User: What chemical problem does this site on cyclin-dependent kinase inhibitor 3 (CDKN3) from Pseudonocardiaceae pose for an 84-residue minibinder?

The target is MLPKIYTVARPGPGTVSTMSHPAGGALLESKLRGLRELGVDVLVSAQTDGERVECDLVDQARTAAAVGLELVCFPIDDMTVPDVASVVEVIRPLHARYRAGAHVVFHCWAGIGRSSLLAGLLLGMDGVEPGEAWRLISAARGFRVPDTGEQEEWLARWWASRFHVEQ

The starting binder is MDDFDEDDADNLLYIDYRIRHAHRRQFNRLFGDRPFKSPAAALEAYLRLNRREREEFARLFREITSDPEELRKFRELMERADRQ

Expert: The site is mostly loops, with greasy side chains (M79, W109, I112, F143) set among charged ones (K4, D56, D78, R141, D147). A binder has to cover the former without stranding the latter, and this one approaches mainly with its first helix. All structures and outcomes here are computed, not measured, with each effect judged by comparing modelled interfaces.

User: What does Y17H do in that helix?

Expert: It is expected to be a much stronger binder. The tyrosine hydrogen-bonds to target D78 and lies against M79, W109 and A110. Histidine keeps M79 and A110, reaches target I112 and bonds to D147 instead. A smaller polar ring may fit this mixed pocket more easily. The change carries forward.

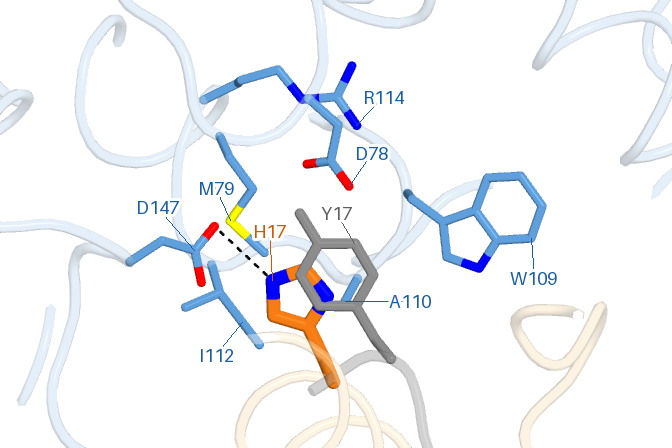
Y17H among target D78, M79, W109, I112 and D147, with the old side chain gray, the new one orange and target residues blue. Here and below, any dashes link polar atoms that lie close in one sampled model; some don't hold up in repeat predictions, and the text doesn't count them.

User: And A40Q, in helix 3?

Expert: Computed binding goes down, so alanine stays. Neither side chain touches the target steadily. Binder D10 loses a salt bridge to target R141, but the contacts don't show why.

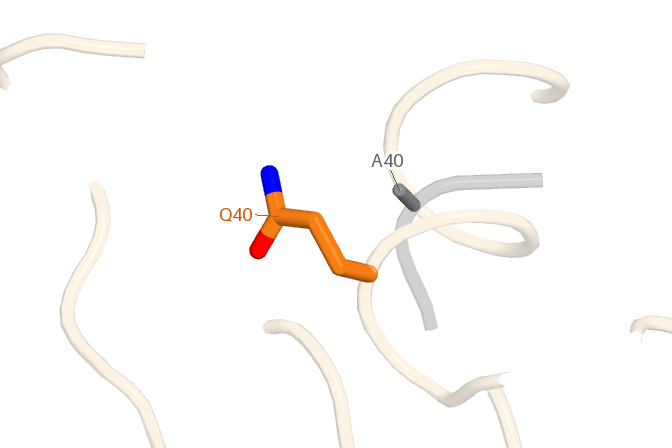
A40Q, with no target residue near enough to draw.

User: What about D7A together with H17Y?

Expert: The predicted effect is strongly negative. Alanine gives up the salt bridge to target K4. Tyrosine bonds to target D78 and D147 but lacks histidine's contacts with A110 and I112. Undoing the earlier gain probably hurts, though the two changes can't be separated here. Both are dropped.

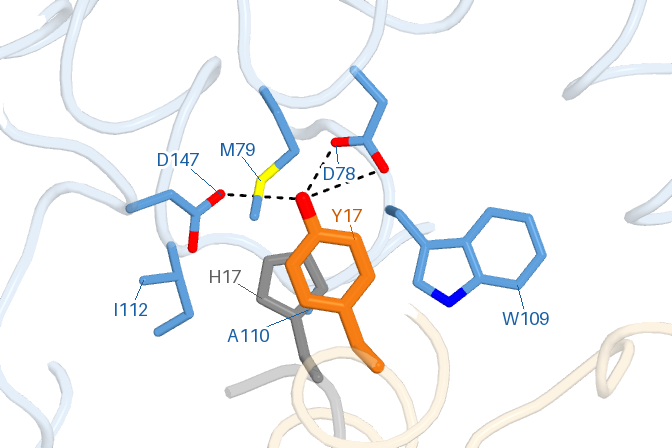
H17Y beside target D78, M79, W109, A110, I112 and D147.

User: How does A9R fare in helix 1?

Expert: It is expected to reduce affinity sharply and is left behind. Neither residue has a steady target partner. Binder K37 loses its backbone hydrogen bond to target H21, which may reflect a shifted pose, but the cause is unclear.

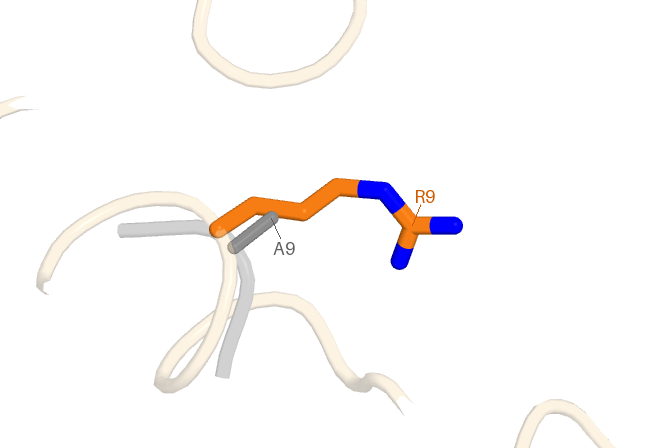
A9R, with no target residue in drawing range.

User: What happens with F74Q in helix 5?

Expert: Computed binding falls steeply, and the variant has no reliable placement on the target. The phenylalanine only grazes target F143, so it may matter more for holding the binder's helices together, a job poorly suited to polar glutamine. F74 stays.

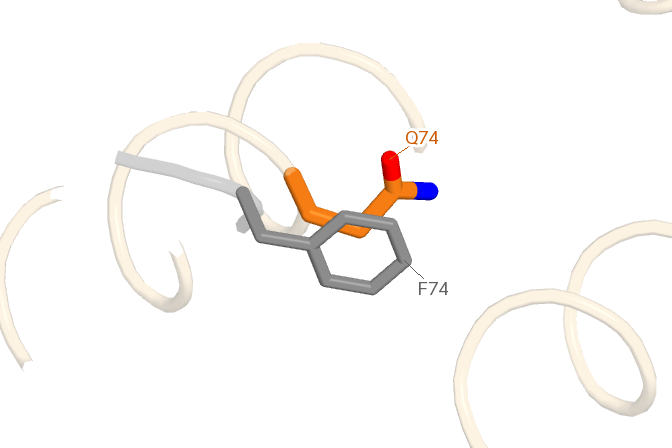
F74Q laid onto the earlier design's pose, with no target residue close enough to show.

User: And D2E with Y14V?

Expert: The pair is expected to enhance affinity. Binder position 2, in a loop, makes no steady contact either way. Valine in helix 1 keeps tyrosine's packing on target I112 and F143 while giving up R144, and binder L13 and H17 now meet target W109. Less bulk may let the helix settle differently, though neither change is tested alone. This becomes the best design so far.

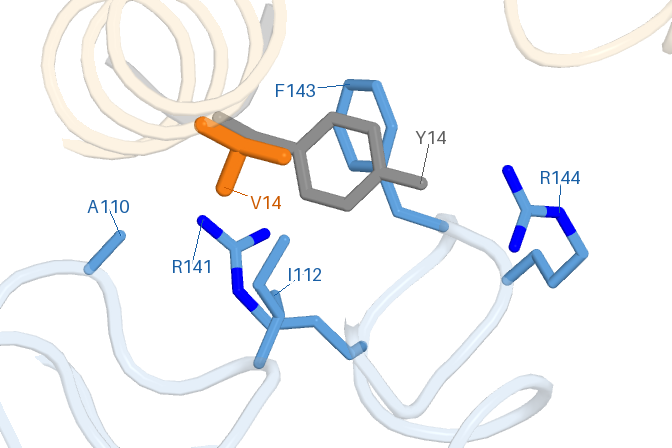
Y14V near target I112, F143 and R144.

User: What do D16M and P39A do to it?

Expert: Predicted binding is essentially unchanged, and neither is adopted. Binder position 16 in helix 1 has no steady partner as either residue. The proline in helix 3 merely brushes target S20 and H21, and alanine loses that touch.

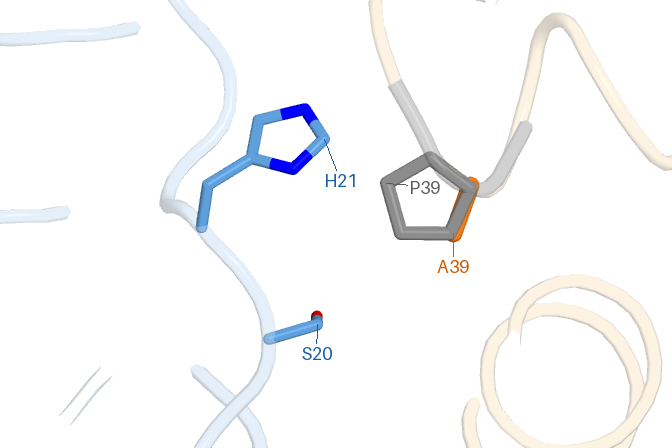
P39A next to target S20 and H21.

User: How about H17M?

Expert: It is expected to be a weaker binder. Methionine packs against target M79, W109 and I112 but loses histidine's hydrogen bond to D147. Taken with tyrosine, this suggests the pocket prefers a side chain that is both compact and polar. Histidine remains.

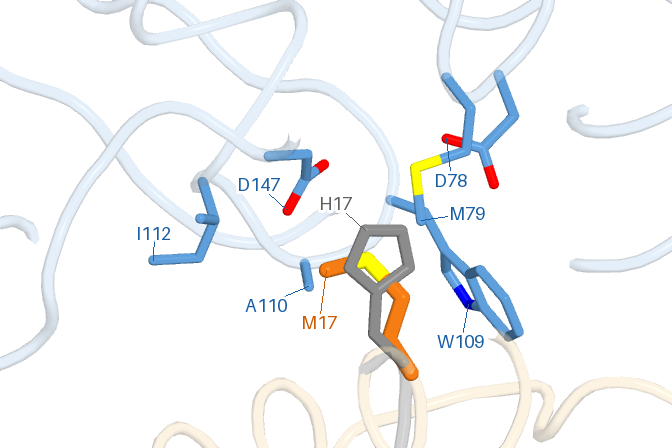
H17M among target M79, W109, I112 and D147.

User: What does K37R do in the binder's loop?

Expert: The predicted effect is negative, so lysine is retained. Lysine forms a salt bridge with target D56 and a backbone hydrogen bond to target H21, whereas arginine only skims them. The charge is the same, so the broader tip probably fits less well.

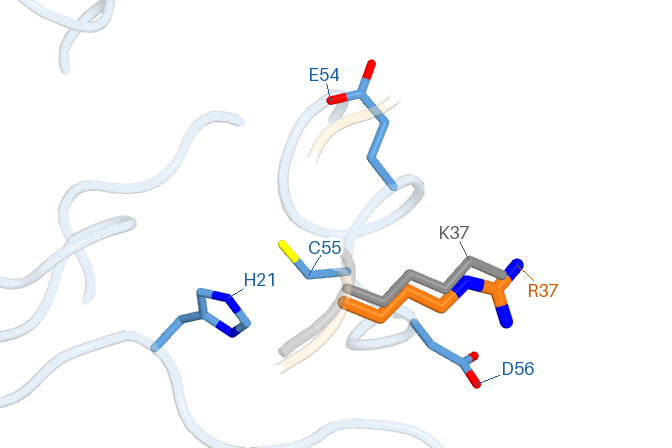
K37R near target H21, E54, C55 and D56.

User: And I15L, back in helix 1?

Expert: Computed binding drops a long way, and isoleucine stays. Both residues lie against target F143, but binder F36 loses a backbone hydrogen bond to target W109. Moving the side chain's branch may disturb the packing, although the contacts don't explain so large a loss.

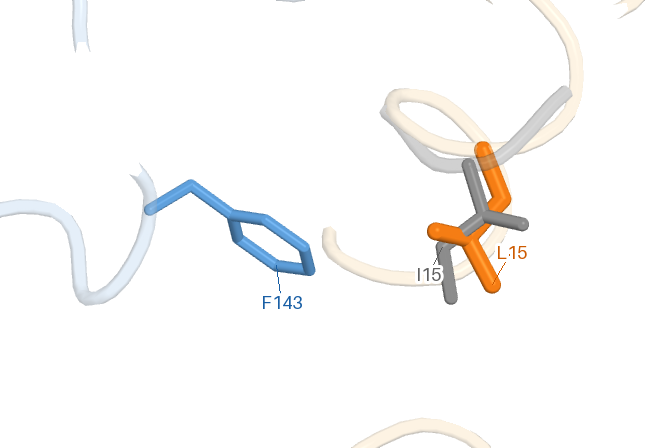
I15L beside target F143.

User: What about K37F?

Expert: This is expected to be a far weaker binder and is set aside. Phenylalanine preserves the backbone bond to target H21 but trades the D56 salt bridge for packing on target E54. An uncharged ring seems a poor match for this acidic patch.

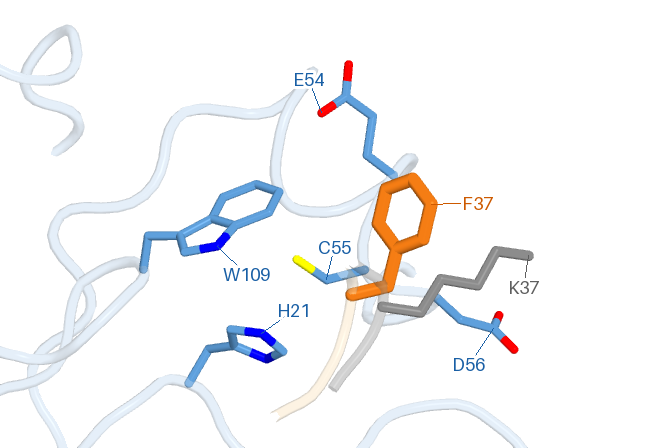
K37F near target H21, E54, D56 and W109.

User: How does E70Q in helix 5 turn out?

Expert: It is expected to reduce affinity, so glutamate is kept. Glutamine still rests on target F143 but loses the hydrogen bond to the backbone of target R144. A charged carboxylate is plausibly the better acceptor there.

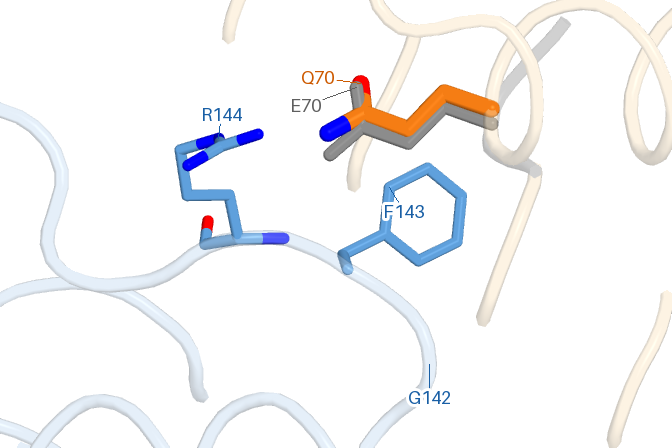
E70Q by target G142, F143 and R144.

User: And H21L with P35K?

Expert: Computed binding goes down heavily. In helix 1, leucine keeps the contact with target M79 but cannot replace histidine's hydrogen bond to D78. In the loop, proline lies against target E54 and W109. Lysine keeps W109 and gains salt bridges to target E51 and D78, yet comes close to the positive R114. The lost bond, repulsion or a looser loop could each contribute. Neither change is kept.

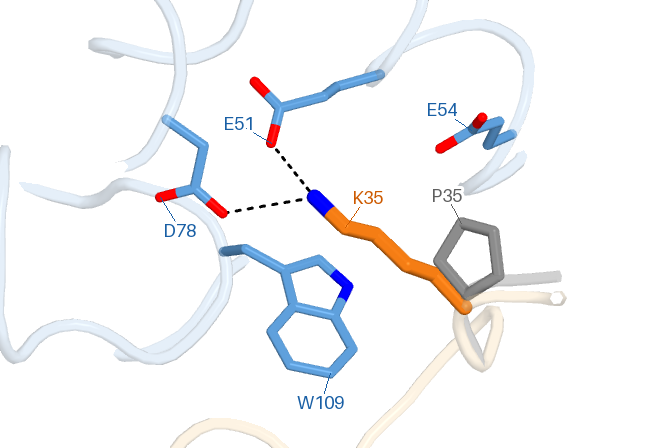
P35K among target E51, E54, D78 and W109.

User: What if K37R comes with F61L?

Expert: The predicted effect is large and negative, and both are discarded. Arginine holds the salt bridge to target D56 this time, but lacks the backbone bond to target H21. Binder position 61 in helix 4 has no steady target contact as either residue. Since K37R alone costs less, F61L probably adds harm, perhaps by loosening the fold.

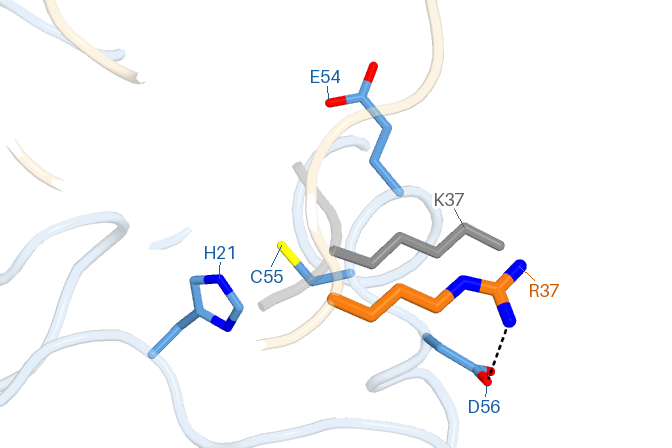
K37R with target H21, E54, C55 and D56.

User: What about D7E and R20K, both in helix 1?

Expert: Computed binding goes up, and both are kept. Glutamate preserves the salt bridge to target K4 and packs against target Y6, where aspartate made a hydrogen bond. Binder position 20 has no steady contact before or after. Binder H17 also switches its hydrogen bond from target D147 to D78. Glutamate's extra reach may help, but the credit can't be divided.

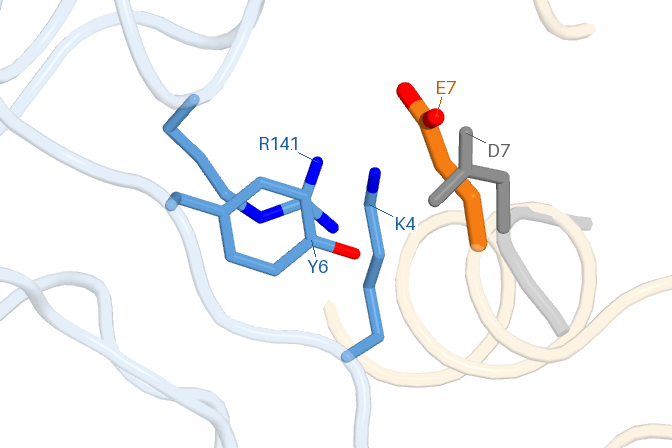
D7E near target K4, Y6 and R141.

User: Which design is best overall?

Expert: That last one, carrying D2E, D7E, Y14V, Y17H and R20K. It has a confidently modelled interface and is expected to be a much stronger binder than the start.

Its sequence is MEDFDEEDADNLLVIDHRIKHAHRRQFNRLFGDRPFKSPAAALEAYLRLNRREREEFARLFREITSDPEELRKFRELMERADRQ

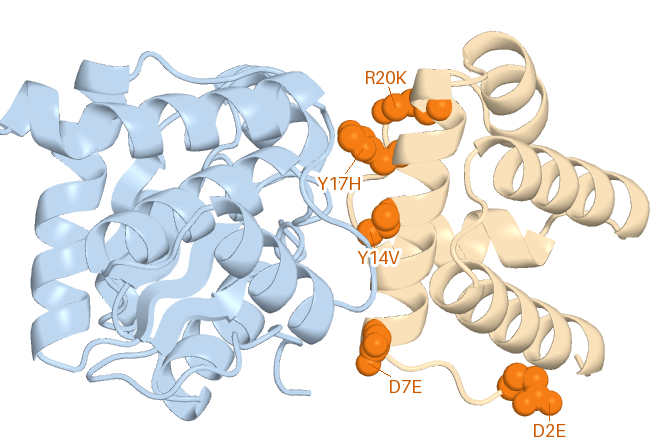
The whole final complex, with the target pale blue, the binder pale orange and side chains that differ from the start as orange spheres.

User: So what does this target want from a binder?

Expert: The predictions favor a first helix with a nonpolar middle: binder L13 on target W109 and A110, V14 on I112 and F143, and isoleucine at 15 on F143. The clearest gain is histidine at binder position 17, compact and able to hydrogen-bond to either nearby target aspartate.

Polar partners surround that patch. The predictions favor an acid at binder position 7 for target K4, lysine at 37 for target D56 and H21, and glutamate at 70 for the backbone of target R144. Binder D10 and N11 also bond to target R141, though neither is varied.

They disfavor tyrosine or methionine at binder position 17, leucine at 15, arginine or phenylalanine at 37, glutamine at 70, and the H21L and P35K pair. Binder A9, A40, F74 and probably F61 are also best left alone, since residues with little or no target contact can still matter to predicted binding.